# Substitutions in a minibinder against a Pseudovibrio DUF7878 domain-containing protein

Target, the DUF7878 domain-containing protein from Pseudovibrio: MTTLRFEFERETSNDRNADLSALITAEGHLTIFFENKIVFNEANVLLGEFAIYAEAWLRKADKDGLLPFRYSSMDYEEEVILQTIPKDGMLALRSPWFNAEHNRDVQILPEEFFVALKKFVNAYLAEVPELKRLCPVLSSDL

Starting binder: PRRTRRREVRRRLVDLHDEAEASPGDAARREALEDRMKEIAEEYGWDDDASNLPSKGSLAAILLKSLE

Predicted structure:
Amino acid sequence: MTTLRFEFERETSNDRNADLSALITAEGHLTIFFENKIVFNEANVLLGEFAIYAEAWLRKADKDGLLPFRYSSMDYEEEVILQTIPKDGMLALRSPWFNAEHNRDVQILPEEFFVALKKFVNAYLAEVPELKRLCPVLSSDL
Amino acid sequence: PRRTRRREVRRRLVDLHDEAEASPGDAARREALEDRMKEIAEEYGWDDDASNLPSKGSLAAILLKSLE
């Protein structure tokens, strides 16, 4: 049983187009499952932007598993859409778009968050390899 | 929590970026367009330094970095 899982569905494909801005702003549906229950279920997420945030965090978190994750989007006024808050060796996963009952109860091990987020990024970049090639943050080796 | 979209700001940043990418041989124009993108980032309270990805202004920082 996977404690945390990210799933996505991309909108209509413009994926062969080379413009970096189009790849970053590509929209889609993002679903997050915690203990097999949906805690985040949002359309119109900038999946390319989110993938870049996720990869940037993954590269740093390899050295510090308690590093907070913070995703904010230019498309929305909310300061943070999804974040982790380190506490007592765990990560509390928070979003203003979670059900209120979930915002305090989603706690995961740093390793579980890392693995789940890495699986998402790998799956996304497999579908949209041009993003990795064209985005400077993703194209560099660390 | 309410979802308030700022699509007009995103569109403006993207337009500036795309124009800069379409001007590879015009360093002065590219610099002017980059300066305008930085002005927008500052207007919305992003870090001028833009060195800490991801941040609140990460889309702007990613687009600016792609022009370097």

All structures and changes in binding described here are computed predictions, not measurements.

## The binder's two helices and the loop near target Y53

The S55R mutant, altered in the loop before binder helix 3, is level with the starting design in the prediction. The backbone of S55 hydrogen-bonds to target Y53, whereas the arginine makes no lasting contact. The starting design is kept.

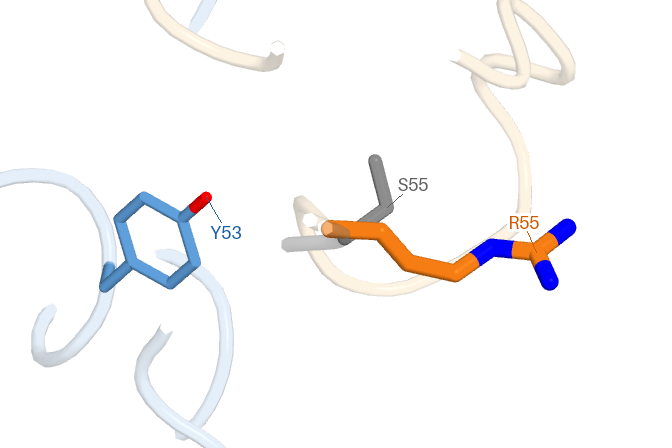
S55R near target Y53, with the old side chain in gray, the new one in orange and target residues in blue. Each close-up shows one of several predicted models, with close polar atoms joined by dashes; the text counts only contacts that most of the models share.

L63V, in helix 3, is disfavored by the calculation. L63 rests against target S21, and with valine the binder cannot be placed reliably. The shorter side chain may fail to reach that surface.

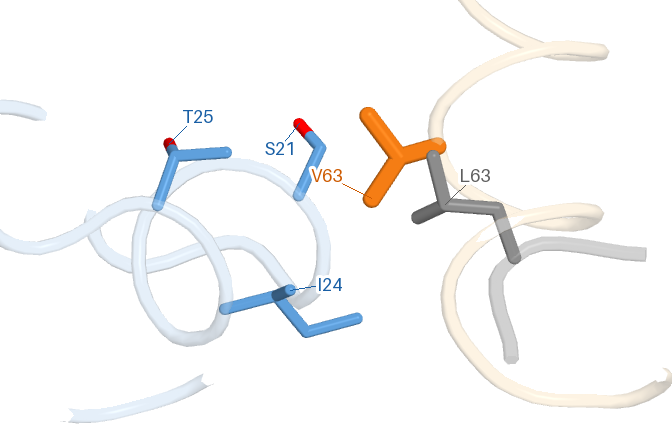
L63V with target S21, I24 and T25.

V9A, in helix 1, comes out far ahead in the prediction and becomes the best design so far. Neither valine nor alanine holds a contact with the target, so the effect appears indirect. Binder R2 gains a salt bridge to target E42 and packing on W97, and the backbone of binder K56 bonds to target Y53. Meanwhile, binder P1, L13 and I62 lose their contacts with target W97, M74 and I52, respectively. Alanine suits helices and is less bulky, which may let the binder settle differently.

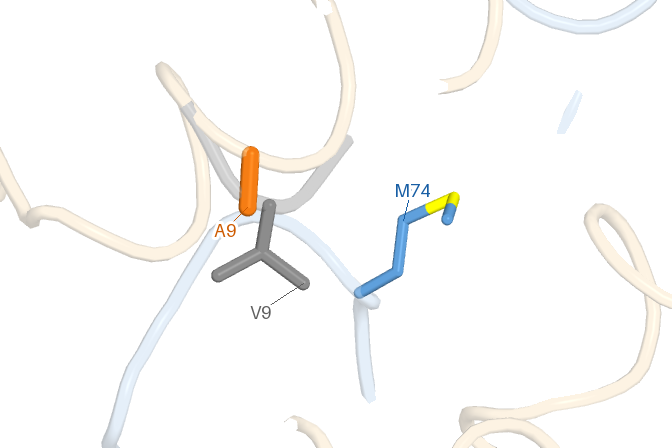
V9A with target M74.

Made again on the V9A background, S55R comes out behind in the prediction. This time the backbone bond to target Y53 survives, but the arginine side chain adds no contact. At the binder's N-terminus, R2 trades target E42 and W97 for E77, and T4 loses its bond to the backbone of target D75. These shifts may account for the cost, and they show that one substitution can fare differently in two backgrounds.

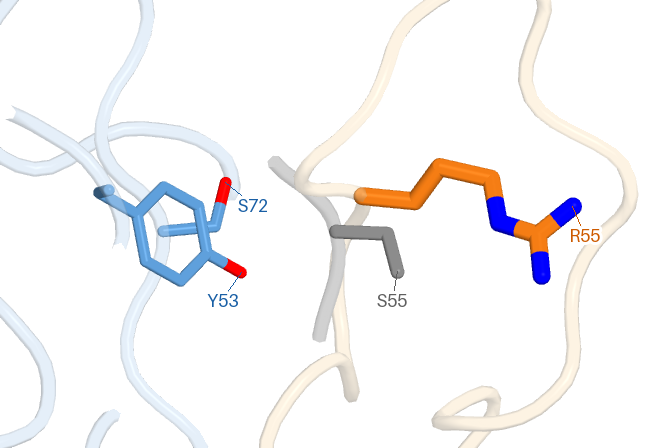
S55R on the V9A background, with target Y53 and S72.

The calculation strongly favors S58V, in helix 3, which joins V9A in the best design so far. Serine has no stable target contact in this background, while valine grazes target I52 and Y53, and binder K56 now packs on target M74. A small nonpolar group plausibly suits this hydrophobic patch better than a hydroxyl does, although such light contact hardly explains the size of the gain.

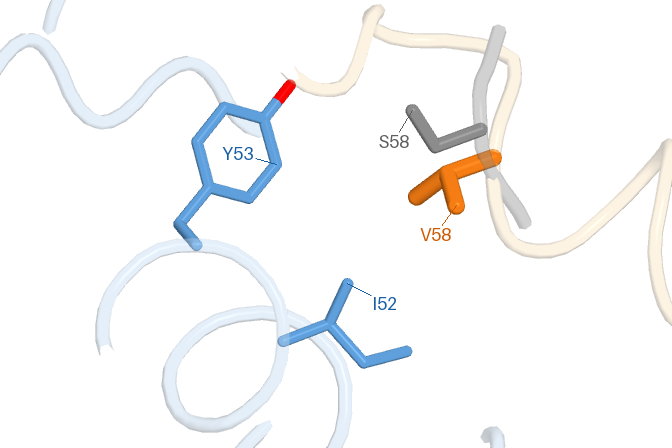
S58V with target I52 and Y53.

Enlarging the same side chain with V58L puts the mutant behind in the prediction. Leucine packs more fully on target I52 and Y53, and binder R7 gains a salt bridge to target D75. However, binder V14, P54 and K56 come away from target T25, A56 and M74, respectively. The extra bulk may prop the surfaces apart, so valine stays.

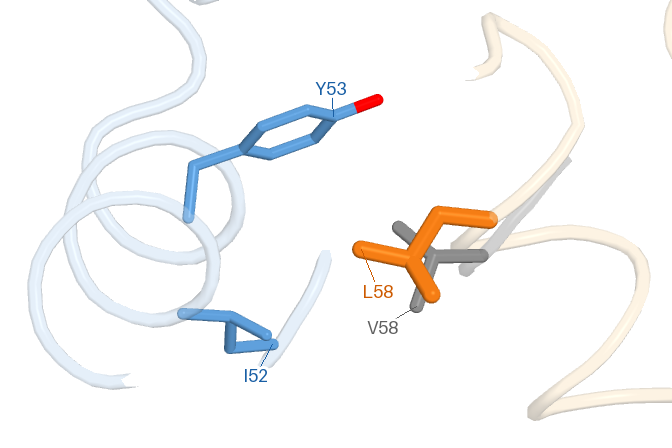
V58L with target I52 and Y53.

## Target E27 and the loop from S72 to E79

R7Y, in helix 1, makes no appreciable difference to the prediction and is not retained. R7 forms a salt bridge with target E27 and lies against N44 and D75, and tyrosine keeps only the D75 contact. Binder R11 also loses its bridge to E27, but binder R3 takes up both E27 and N44, which may compensate.

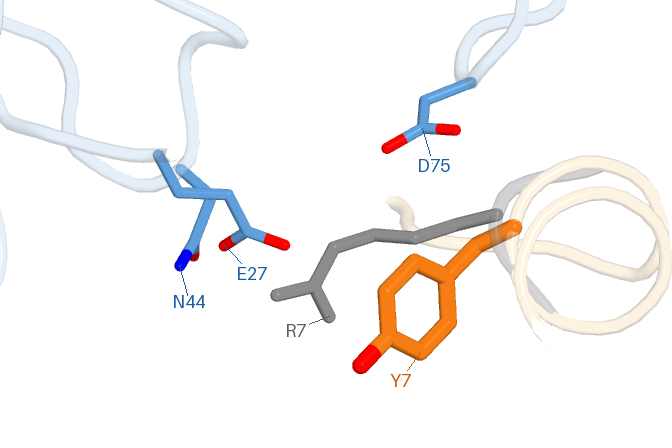
R7Y with target E27, N44 and D75.

K56N, in the loop before helix 3, falls far behind in the prediction. The lysine packs on target S72 and M74 and hydrogen-bonds to the backbone of target Y76 and E78, while its own backbone bonds to target Y53. Asparagine replaces all of this with a hydrogen bond to S72. It probably lacks both the reach and the positive charge that suit this acidic loop.

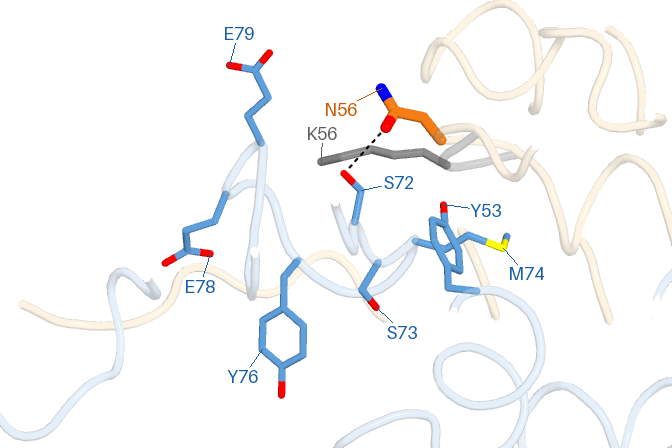
K56N with target Y53 and loop residues including S72, M74, Y76 and E78.

The R10Q mutant, altered in helix 1, is strongly disfavored by the calculation. R10 forms salt bridges with target E27 and D75 and packs on T25 and M74, linking separate parts of the target's surface. With glutamine, no dependable pose emerges. A neutral amide can hydrogen-bond but cannot offset the charge of the carboxylates, a likely reason for the loss.

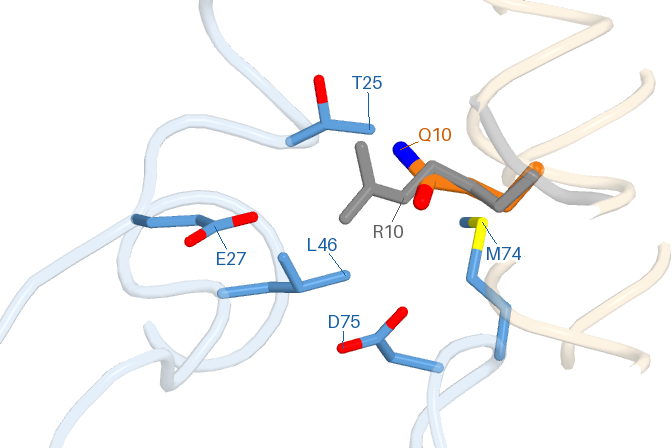
R10Q with target T25, E27, L46, M74 and D75.

## The target helix bearing S21 and T25, and the adjacent loop

V14I, in helix 1, comes out far behind in the prediction. Valine sits against target T25, whereas isoleucine, though larger, makes no persistent contact, and binder K56 loses its packing on target M74. The fit here may be too close to accept an added methyl group.

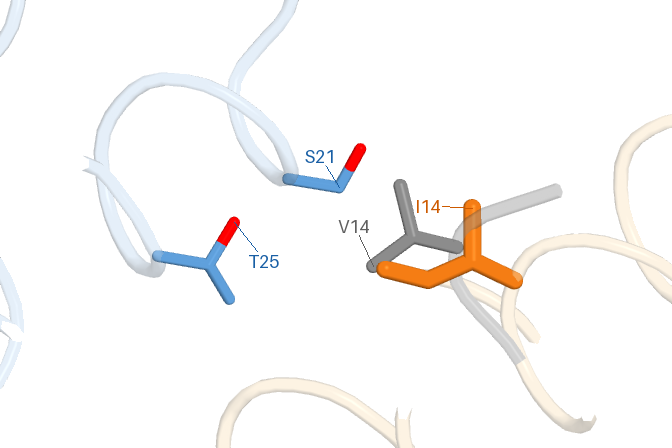
V14I with target S21 and T25.

The calculation also strongly disfavors L63W. Leucine lies on target S21 and I24 in the best design so far, but tryptophan meets target P136 and V137 instead, and the binder shifts. Binder V14 leaves target T25, and binder D18 and R6 lose hydrogen bonds to target S21 and the Y76 backbone, respectively. The indole ring seems too large for leucine's site.

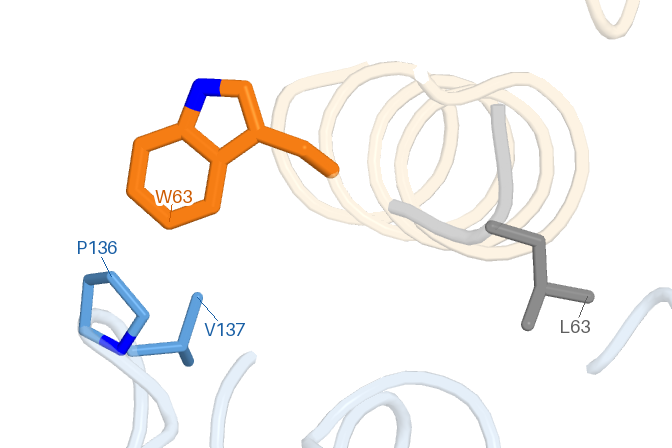
L63W with target P136 and V137, the old binder laid onto the new pose.

R6K, near the start of helix 1, comes out behind in the prediction despite keeping the charge. Arginine hydrogen-bonds to the backbone of target M74 and Y76 and packs along D75, Y76 and E77. Lysine still touches D75 and E77 and gains a salt bridge to E77, but makes neither backbone bond. Binder V14 also parts from target T25. The broad guanidinium group, able to donate hydrogen bonds in several directions, appears to matter more here than charge alone.

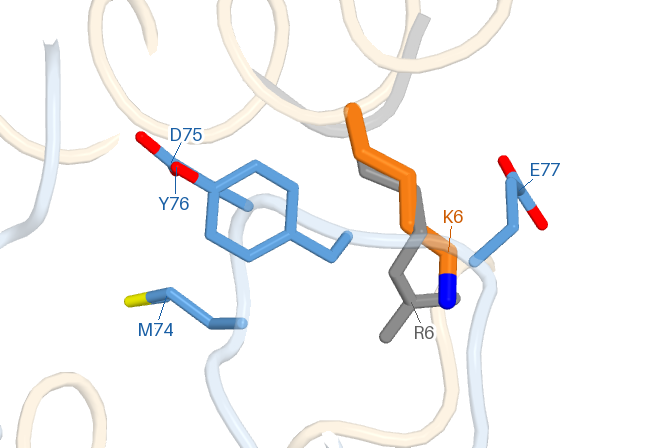
R6K with target M74, D75, Y76 and E77.

With L63A, the mutant trails far behind in the prediction. Alanine only brushes target S21 and loses I24. The binder shifts, separating its V14, D18 and P54 from target T25, S21 and A56, respectively. Since valine and tryptophan are also disfavored, this position seems to need leucine's particular size and shape.

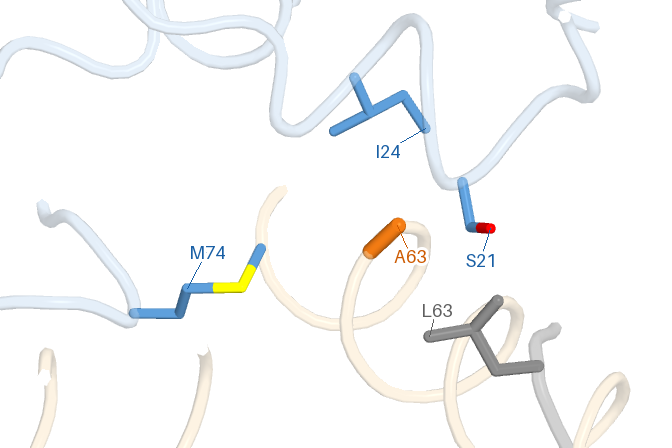
L63A with target S21, I24 and M74, the old binder laid onto the new pose.

## Around target E27, E42, M74 and S21

R11Y, in helix 1, leaves the prediction essentially unchanged and is not carried forward. The salt bridge to target E27 gives way to a glancing tyrosine contact, while binder R10 exchanges packing on target T25 for L46 and D75. Because binder R7 and R10 also pair with E27, the R11 bridge may be redundant.

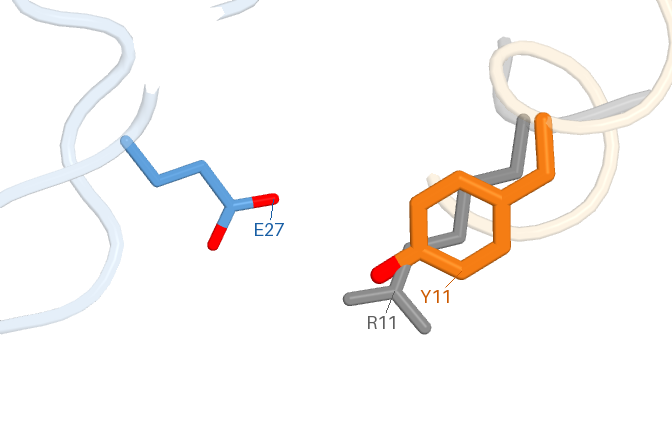
R11Y with target E27.

The calculation neither favors nor disfavors R2Y, in the binder's N-terminal loop, and arginine is kept. R2 bridges to target E42 and packs on Y76 and W97, whereas tyrosine merely skims target E77. That these contacts can go without a predicted cost argues against them as the main source of the V9A gain.

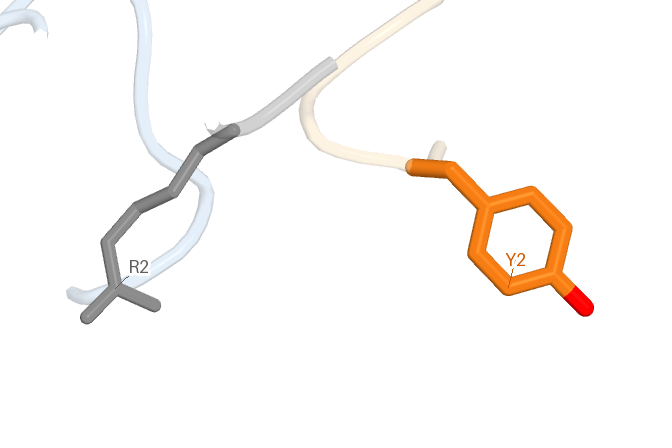
R2Y with the old binder laid onto the new pose, where no target residue is near enough to be drawn.

W46F, in a binder loop, is heavily disfavored by the calculation. Both aromatic rings pack on target M74, yet with phenylalanine the pose moves. Binder L59 gains contacts with target S21 and T25, while binder V14, D18 and S55 lose theirs with target T25, S21 and Y53, respectively. The larger tryptophan may act as a spacer or support the binder's own fold, holding the surrounding contacts in register.

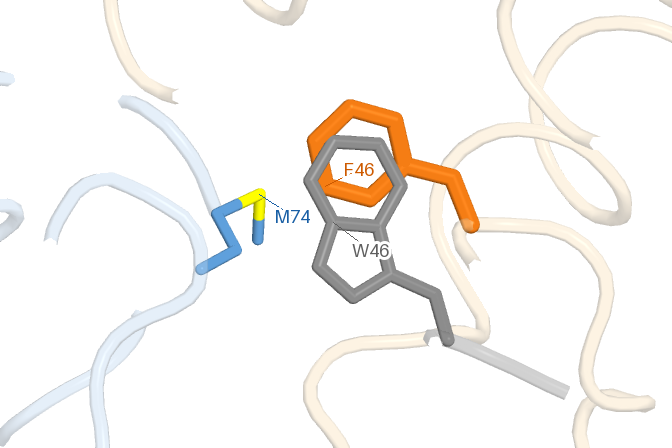
W46F with target M74.

R10L comes out far behind in the prediction. Leucine cannot form the salt bridges that arginine makes with target E27 and D75, and the binder again has no reliable pose. Neither a polar nor a hydrophobic neutral side chain replaces R10, which suggests that its charge and reach help anchor the interface.

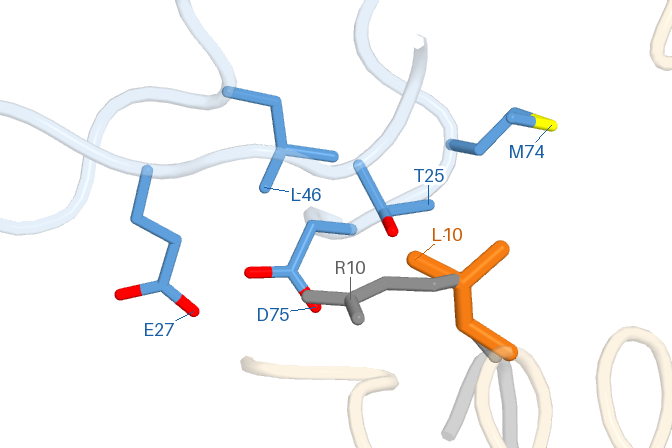
R10L with target T25, E27, L46, M74 and D75.

D18Q, in helix 1, is on a par with the best design so far in the prediction and is not adopted. Glutamine preserves the hydrogen bond to target S21, which binder H17 now also touches, while binder R7 loses target N44. The negative charge appears unnecessary for this contact.

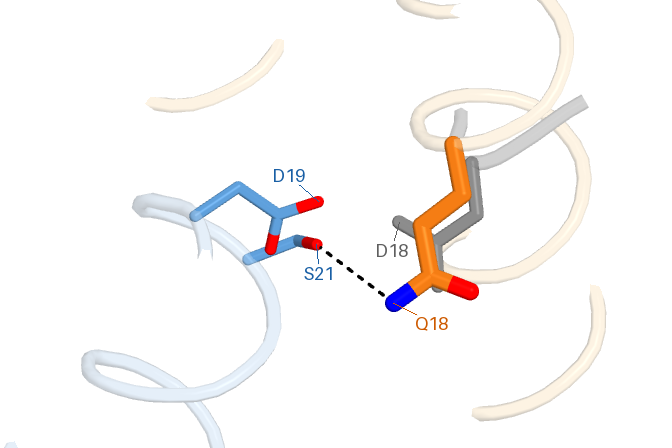
D18Q with target D19 and S21.

## The interface as a whole

The best design overall carries V9A and S58V. It comes out far ahead of the starting design in the prediction, with a confidently modelled interface.

Final binder: PRRTRRREARRRLVDLHDEAEASPGDAARREALEDRMKEIAEEYGWDDDASNLPSKGVLAAILLKSLE

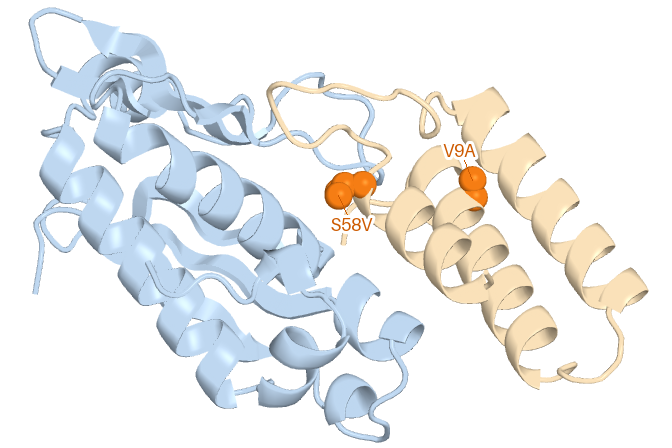
The final complex, with the target in pale blue, the binder in pale orange and the side chains that differ from the start as orange spheres.

Against this target, the predictions favor long, basic side chains at the acidic surface around E27 and the S72–E79 loop. Binder R10 spans target E27 and D75, and R6 and K56 hydrogen-bond to the loop's backbone. Neutral replacements at 10 and 56, and even lysine at 6, are disfavored. By contrast, binder positions 2, 7 and 11 each tolerate tyrosine, and position 18 accepts a neutral hydrogen-bonding amide.

At the nonpolar contacts, the predictions favor a close match in size: binder W46 on target M74, L63 on target S21 and I24, V14 on target T25, and V58 beside target I52 and Y53. Alanine is preferred to valine at binder position 9, apparently through an indirect effect. The changes to avoid are added bulk at 14 or 58, a smaller ring at 46, a larger or smaller side chain at 63 and, once A9 is present, arginine at 55.